Our target is a methyltransferase small domain-containing protein from Lactobacillales, an enzyme family that moves methyl groups onto other molecules. Here is its sequence, possibly one domain of the full protein: MQVTLQTGERINTMYGDQIKIIQSNEVFSFSIDAVLLAHFIEPRKGGRGLTVDLGTGNGAIALFIAHKVVGQIVGVEIQARLADMATRSVKLNKLDDKITIINDDMRNIFSNVQPGKAEMVVANPPYFRIDSQQTVLKENPYYAIARHELKADLALVTQTANKLLKNKGHFYMVHRPDRLFEILAALQRAHLYPKRLQFIYPKPASEANMVLIDAIKDGDSTGARILPPLTIHEKDGQYQQAILDIYQGRQ

The binder is a nanobody, a single antibody domain that reaches its target mainly through three variable loops, CDR1 to CDR3. We start from this one: EVQLQESGGGLVQAGGSLRLSCAASGSSIRPLDIGWYRQAPGKQREVVAVIFTDDDTAYVDSVKGRFTISRDNAKNTVYLQMNSLKPEDTAVYYCNVLQGIFDDPEEWGKGTLVTVSS

In silico complex, binder last:
């Protein structure tokens, strides 16, 4: 098998060289939020059901969770350039029998996926994030298009997730904590009830800049757990050991 | 720990050919994914070709059809056969193992200079 790279693309490894992914600083590179969300996911029933990744980008989350599930994964991405990167990465890992990339608007997902069949739906909306590299990403036209096309519309994402999910299926999302009220309102309107939340902190004594959410379709409206915080860096800028363990696929 | 050393560079006219060698010592290349990279003056280092442990390959589109990456596990060596060379291929060529997603910049060898004259 031979894979073609476009100019400016590179291949990086994850999980001790078990996963290979095509990235490009000029087009799309995943961020730590994709890694943390993939780690946060806890498949039910051995992961035998369908998983749908809304706005899959270069396929990072789908690739990173593939070892956790036996069932099929469908990634949907509106931008043809990103969907092509994702498809090539899936083929590079020989996961094309398990992961299908669809280049389409998520509004059209039911042309390819039957409603009410997914055990899990995942979304990592391309919102502005606070880290040392975000300024460069703001000027990237592919990042700007992804943010604009998704419109930061929590209603679209959460309602699409509800329609995809089977009863008691799980919706996983990463988002900014400063929009928490909007997030919870959108989840409630979509009948997605939070079970777990985990706040992510860039360094000690800082405010959280990410929140991971696990919500259940038609779940209990009470009993959500706020998990222990996860801090990314030490005060000196080094990654904390828990983060390095996640990158290496250790628990 | 594997140590990699590049050789085989030189001066060649446009349309010519060269074969670069990436000789490994310290451990076997059999379990490793190995890439050839190049850096032209004033430019960032870029991937040229990768060979995976199962002998699958990846090429940047500008060299596809002209360059061939291969390995000889018995000689513990990875090769880059470069045909139909162009002045744009002028660069220092390096070999290395594939990098992890969030690894610090890894150590690079001296490389081997390829100069393609018109």
């Amino acid at each position: 098998m031979q894979v073609t790279l476009q100019t400016g693309e590179r291949i990086n490894t994850m999980y001790g060289d078990q996963i290979k992914i095509i990235q490009s600083n000029e087009v799309f590179s995943f961020s730590i939020d994709a890694v943390l969300l993939a780690h946060f996911i806890e498949p039910r029933k051995g992961g035998r059901g369908l998983t749908v990744d809304l706005g899959t980008g270069n396929g990072a989350i789908a690739l990173f969770i593939a070892h956790k599930v036996v069932g099929q994964i469908v990634g949907v991405e509106i931008q043809a350039r990103l969907a092509d990167m994702a498809t090539r990465s899936v083929k590079l890992n020989k996961l094309d029998d398990k992961i299908t990339i669809i280049n389409d608007d998520m509004r059209n997902i039911f042309s390819n996926v039957q409603p009410g069949k997914a055990e899990m739906v995942v979304a990592n909306p391309p919102y502005f994030r606070i880290d040392s590299q975000q300024t460069v990403l703001k000027e990237n036209p592919y990042y700007a298009i992804a943010r604009h096309e998704l419109k930061a519309d929590l209603a679209l994402v959460t309602q699409t997730a509800n329609k995809l999910l089977k009863n008691k299926g799980h919706f996983y999302m990463v988002h900014r904590p400063d929009r928490l009220f909007e997030i919870l309102a959108a989840l409630q309107r979509a009948h997605l009830y939070p079970k777990r939340l985990q706040f992510i902190y860039p360094k000690p004594a800082s405010e959280a800049n990410m929140v991971l959410i696990d919500a259940i379709k038609d779940g209990d409206s009470t009993g959500a757990r706020i998990l222990p915080p996860l801090t990314i860096h030490e005060k000196d800028g080094q990654y904390q050991q828990a983060i390095l363990d996640i990158y290496q696929g250790r628990q | 720990e594997v140590q990699l050393q590049e050789s085989g560079g030189g001066l060649v006219q446009a349309g010519g050919s060269l074969r670069l060698s990436c000789a490994a010592s310290g451990s076997s290349i059999r379990p490793l994914d190995i890439g050839w990279y190049r850096q032209a003056p004033g430019k960032q280092r870029e991937v040229v070709a990768v060979i995976f442990t199962d002998d699958d390959t990846a090429y940047v589109d500008s060299v596809k059809g002209r360059f061939t990456i291969s390995r000889d596990n018995a000689k513990n060596t990875v090769y880059l056969q470069m045909n139909s060379l162009k002045p744009e291929d002028t660069a220092v060529y390096y070999c290395n193992v594939l990098q992890g997603i969030f690894d610090d910049p890894e150590e690079w060898g001296k490389g081997t200079l390829v100069t393609v004259s018109s």

Residues are numbered sequentially along each chain as shown. Structures and binding effects alike are judged in silico, by a model, and nothing here is measured.

Now the site. The target offers its N-terminal stretch (M1 to L5), a strand running through N12 and T13, a greasy patch with F30, V35 and Y247, and two lysines, K20 and K94. In the starting design, binder residues D33, D54 and D56 form salt bridges with those lysines. CDR2 and the framework beside it line up along the N-terminal stretch, while CDR3 lies against the strand and the greasy patch. Each step below changes the best design so far, which we call the baseline.

## Step 1: positions 31 and 58

Take two substitutions together: P to R at position 31, in CDR1, and A to V at position 58, in CDR2. P31 has no steady contact with the target. A58 sits against the target's V3 and L5. What verdict would you give the pair for binding?

Favourable: predicted binding goes up, and both substitutions enter the baseline. R31 still finds no steady contact, while V58 keeps V3 and L5 and adds I11. There are costs: D56 and T57 lose hydrogen bonds to the N-terminal stretch, and D33 now lies near the target's D17, a like charge. Valine's larger greasy surface probably helps, though the pair was not separated.

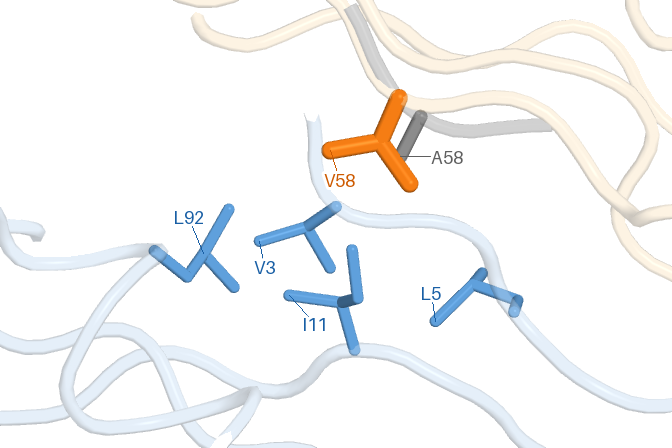
A to V at position 58, with the old side chain in gray, the new one in orange and target residues V3, L5, I11 and L92 in blue. The close-ups each come from a single predicted structure, whose polar contacts are dashed; some don't hold up in repeat predictions, and the text doesn't count them.

## Step 2: position 58

V58 now touches V3, L5 and I11, all greasy. Suppose we go further, V to Y at position 58. Would you expect this to help the binder engage the target?

No, it is predicted to hinder engagement, and by a large margin. The model no longer settles on a trustworthy placement, so we have no new contacts to read. Tyrosine is much bulkier than valine and carries a polar hydroxyl, so it is likely a poor fit here. The baseline keeps V58.

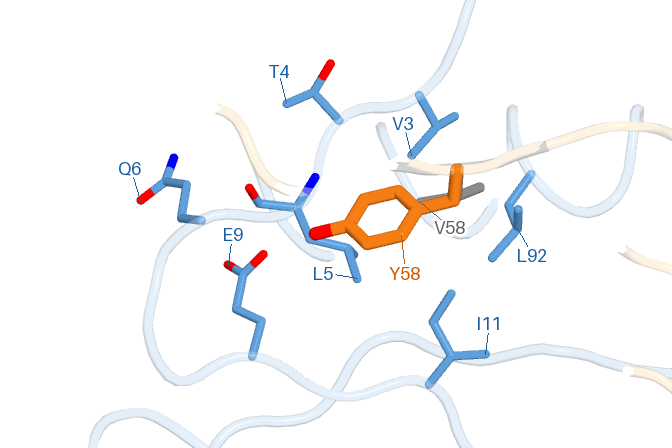
Y at position 58 laid onto the earlier design's pose, near target residues V3, L5 and I11.

## Step 3: positions 52 and 102

Two aromatic residues change at once: F to Y at position 52, in CDR2, and F to W at position 102, in CDR3. F52 rests on the target's K20 and L92. F102 sits among F30, I32, V35 and Y247. If we make both substitutions, do we lose affinity?

Yes, predicted affinity falls far. Again the binder has no dependable pose, so the contacts cannot tell us why. Both new side chains are still aromatic but larger, and added bulk is a plausible cause. Which position matters more, we cannot say. The baseline stands.

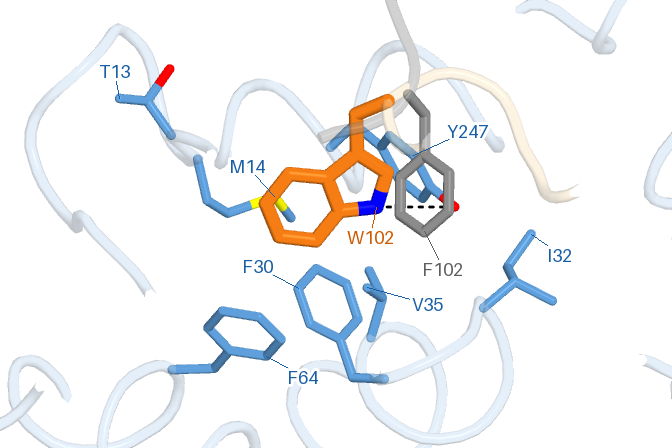
F to W at position 102, shown with target residues F30, I32, V35 and Y247.

## Step 4: position 100

G100, in CDR3, only grazes the target's N12 and T13. Replace it with a long, positively charged side chain, G to K at position 100. How does this alter the interaction between binder and target?

It leaves the interaction about unaltered, by the model's prediction. K100 makes light contact with N12, T13, D17 and Q248. Lysine and D17 carry opposite charges, but the touch is probably too loose to count for much. The baseline keeps G100.

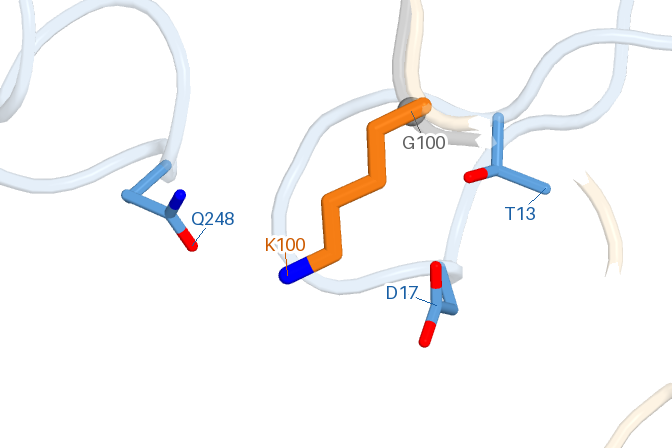
G to K at position 100, shown with target residues T13, D17 and Q248.

## Step 5: position 101

I101, next along CDR3, is surrounded by N12, T13, M14, I21, F30 and F64 of the target, and its backbone pairs with that of T13. What happens to binding if we go with I to N at position 101?

Binding is predicted to get much weaker, and the model cannot place the binder reliably. Asparagine is polar, and it takes the place of a greasy side chain among largely greasy neighbours; that mismatch is the likely reason. The baseline keeps I101.

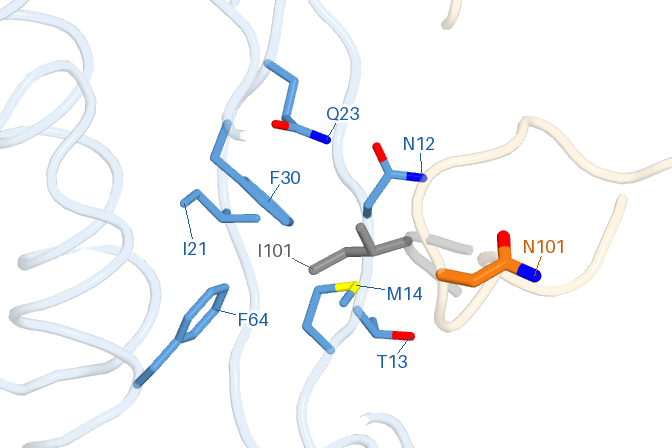
I to N at position 101, shown with target residues M14, I21, F30 and F64.

## Step 6: position 102

Back to F102, among F30, I32, V35 and Y247. This time the substitution stands alone and goes smaller: F to L at position 102. Does it disrupt the binder's association with the target?

No, association is predicted to be promoted, and L102 joins the baseline. The leucine touches I32, Y239 and Y247, giving up F30 and V35. Its neighbour I101 gains Y247 and loses its side-chain contact with T13. Perhaps the smaller side chain, still greasy, lets the two residues share this patch better.

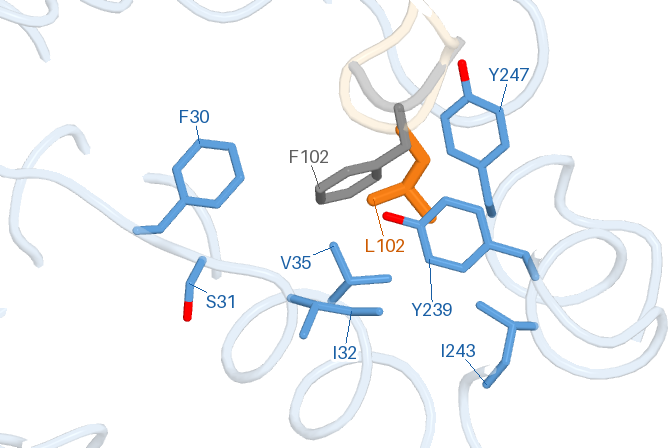
F to L at position 102, shown with target residues I32, Y239 and Y247.

## Step 7: positions 98 and 102

Now L to F at position 98 together with L to A at position 102, both in CDR3. L98 lies on the target's I11 and T13; L102 touches I32, Y239 and Y247. What verdict would you give this pair?

Unfavourable: predicted binding goes down sharply, with no reliable pose to inspect. Alanine offers far less greasy surface than leucine, while phenylalanine asks for more room at 98. Either could be to blame, and this step cannot separate them. The baseline keeps both leucines.

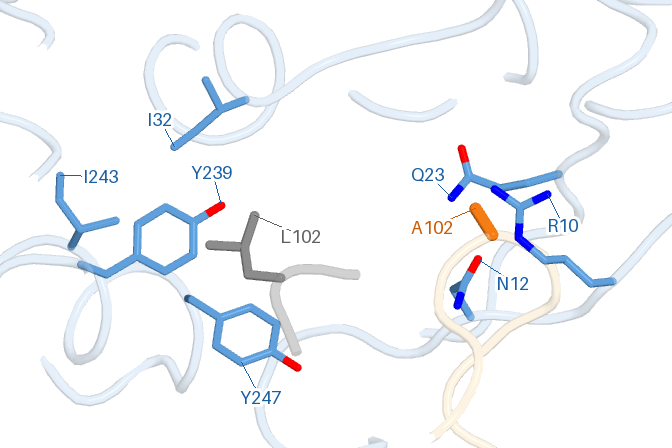
A at position 102 laid onto the earlier design's pose, near target residues I32, Y239 and Y247.

## Step 8: positions 50 and 103

Consider V to N at position 50, in CDR2, with D to P at position 103, in CDR3. V50 makes only slight contact with the target's I11. D103 forms a hydrogen bond with Y247. Would you expect the pair to help the binder engage the target?

No, it is predicted to hinder engagement badly, and the pose is lost. Proline's side chain cannot form hydrogen bonds, so the link to Y247 probably goes. Still, asparagine at 50 changes too, and the blame stays undivided. The baseline is unchanged.

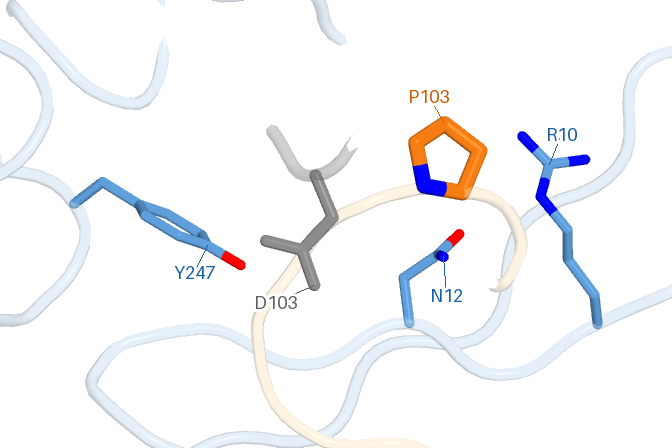
P at position 103 laid onto the earlier design's pose, near target residues R10, N12 and Y247.

## Step 9: position 33

D33, in CDR1, sits near the target's D17, negative beside negative. Suppose we remove the charge, D to Q at position 33. Do we lose affinity?

No, predicted affinity is kept, more or less, but it doesn't rise either. Q33 now rests against D17. Why no gain, with the like charges gone? Possibly because the same change gives up a negative charge that could attract nearby K20, as it does in the starting design. The baseline keeps D33.

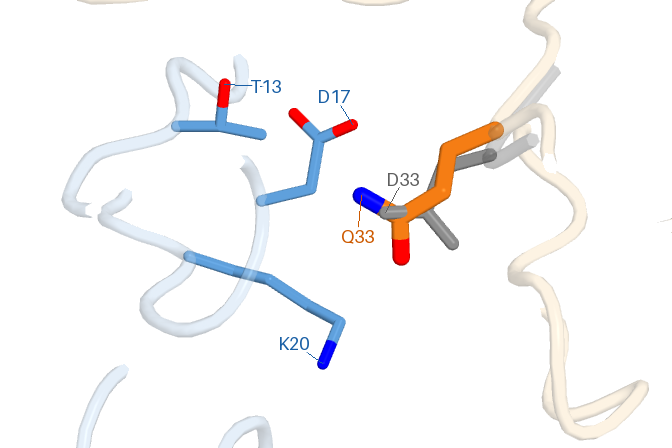
D to Q at position 33, shown with target residues D17 and K20.

## Step 10: position 52

F52, in CDR2, still rests on the target's K20 and L92. Try a smaller greasy side chain, F to L at position 52. How does this alter the interaction?

It is predicted to be enhanced, and L52 enters the baseline. Yet L52 touches K20 and L92 only lightly. Elsewhere, D61 in the framework gains a hydrogen bond to T7. The contacts at position 52 therefore don't explain the result; the new bond at D61 may contribute.

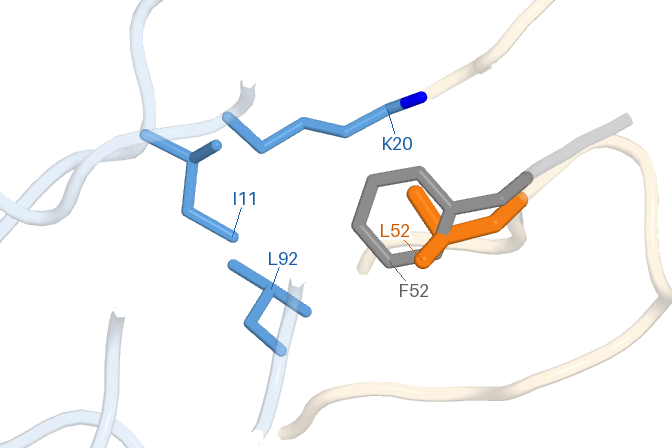
F to L at position 52, shown with target residues K20 and L92.

## Step 11: position 52

L52 has two lysines in its neighbourhood, K20 and K94. So what happens to binding if we go with L to E at position 52?

Nothing much; it is predicted to stay roughly unchanged. E52 does form salt bridges with both lysines, and the like-charge approach of D33 to D17 disappears. But V58 and L98 both lose contact with I11, L98 moving onto K20 instead. The charge gained is probably offset by greasy contact lost. The baseline keeps L52.

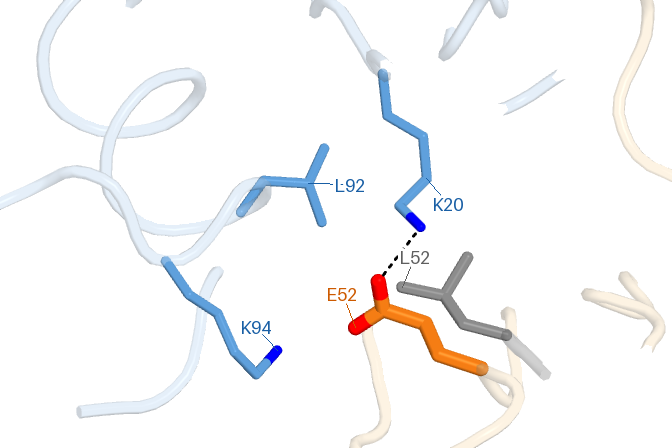
L to E at position 52, shown with target residues K20, L92 and K94.

## Step 12: position 101

I101 now touches N12, M14, F30 and Y247, and its backbone bonds to both T13 and Y247. Swap it for its close relative, I to L at position 101. Does this disrupt the association?

No, association is predicted to be about unaffected. L101 keeps F30, Y247 and both backbone links, but loses N12 and M14. Nearby, L98 gives up I11 and L52 gains contact with K20. Leucine is as greasy as isoleucine and the same size, which likely explains the tie. The baseline keeps I101.

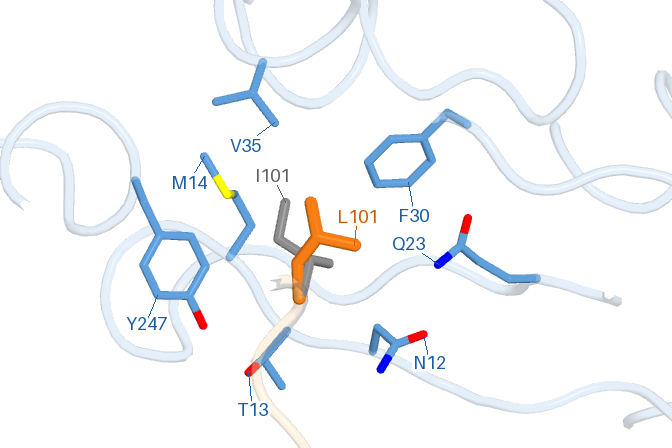
I to L at position 101, shown with target residues N12, M14, F30 and Y247.

## Step 13: positions 56 and 98

Two more together: D to L at position 56, in CDR2, and L to N at position 98, in CDR3. D56 forms a salt bridge with K94; L98 lies on I11 and T13. What verdict would you give?

Unfavourable: predicted binding goes down a great deal. L56 moves onto M1, and N98 keeps I11 but not T13. Hydrogen bonds from D61 to T7, Q99 to N12 and D103 to Y247 all vanish. One substitution removes a charge facing a lysine and the other puts a polar group on a greasy contact; either may be responsible. The baseline stands.

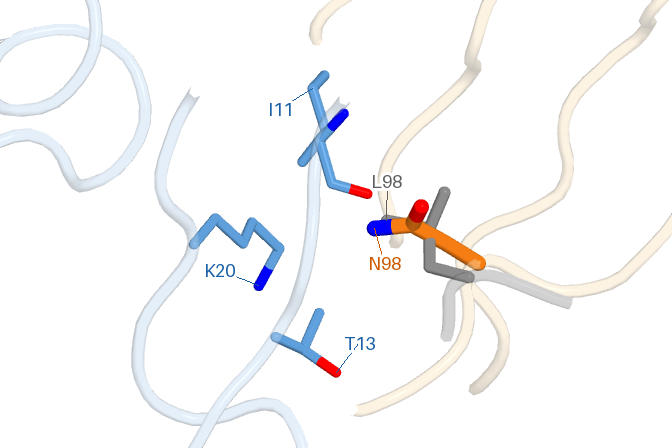
L to N at position 98, shown with target residues I11, T13 and K20.

## Step 14: positions 33 and 101

Here are D to Y at position 33 and I to F at position 101. D33 now lies near D17 and also forms a salt bridge with K20. I101 touches N12, M14, F30 and Y247, with its backbone bonded to T13 and Y247. Would you expect the pair to help engagement?

No, it is predicted to hinder engagement severely, with no pose worth trusting. Both newcomers are bulky aromatics, so crowding is a reasonable suspicion, but at which position remains open. The baseline is unchanged.

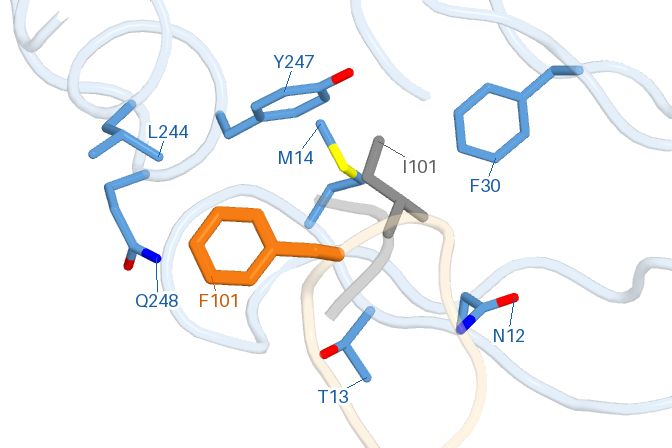
I to F at position 101, shown with target residues M14, F30 and Y247.

## Step 15: position 58

One more look at V58, against V3, L5 and I11. If we make V to W at position 58, do we lose affinity?

Yes, predicted affinity falls steeply, and the pose goes with it. Tryptophan is greasy, so polarity is not the obvious complaint; its size probably is. The baseline keeps V58.

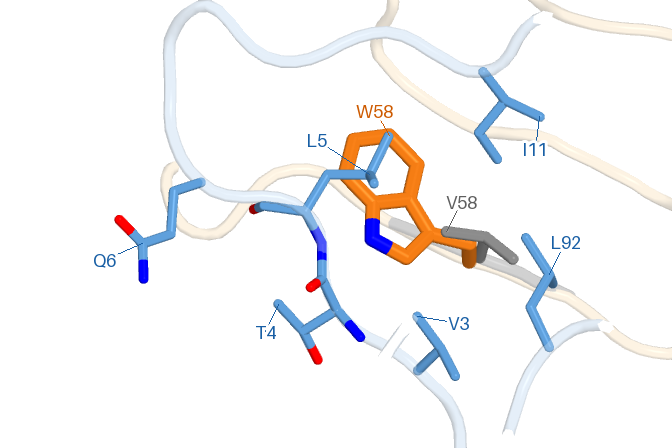
W at position 58 laid onto the earlier design's pose, near target residues V3, L5 and I11.

## Where we arrive

The best design is the baseline left standing after step 10. It carries R31, V58, L102 and L52, and is predicted to bind far better than the start: EVQLQESGGGLVQAGGSLRLSCAASGSSIRRLDIGWYRQAPGKQREVVAVILTDDDTVYVDSVKGRFTISRDNAKNTVYLQMNSLKPEDTAVYYCNVLQGILDDPEEWGKGTLVTVSS

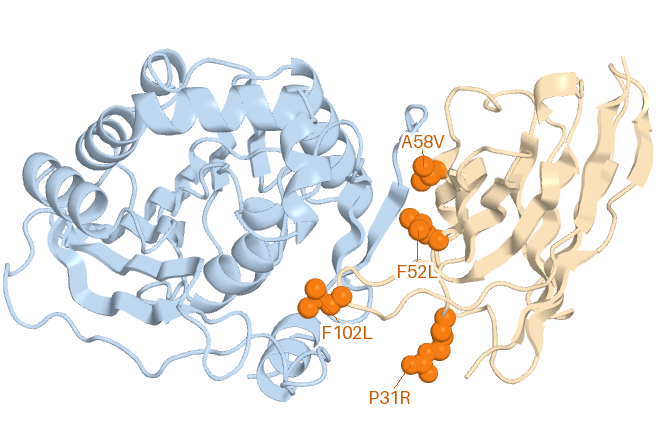
The whole final complex, target in pale blue and binder in pale orange, with the side chains that differ from the start as orange spheres.

## What this target wants from a binder

The predictions favor a mid-sized, greasy side chain at position 58, against V3, L5 and I11. Valine suits it; tyrosine and tryptophan, each tried alone, do not.

In CDR3, position 101 wants an aliphatic side chain: isoleucine and leucine rank about equally, while asparagine fails. Phenylalanine is doubtful, having been tried only alongside another change. Position 102 favors leucine over phenylalanine; tryptophan and alanine appear only in failing pairs. Leucine at 98 is worth keeping, and so is D103 with its bond to Y247, though the evidence for both comes from pairs.

Position 52 prefers leucine to phenylalanine, and tolerates glutamate. Negative charge suits the lysines: D54 and D56 both pair with K94, although D56 was changed only in company and D54 never. D33 can become glutamine at little predicted cost, and position 100 accepts lysine without reward. The framework's D61 and K64 hold the N-terminal stretch at T7, L5 and T4, and were left untested.

What to avoid? Large aromatics at 58 and polar groups at 101, above all. And be wary of trading greasy contact for charge: at position 52, two new salt bridges bring no predicted gain.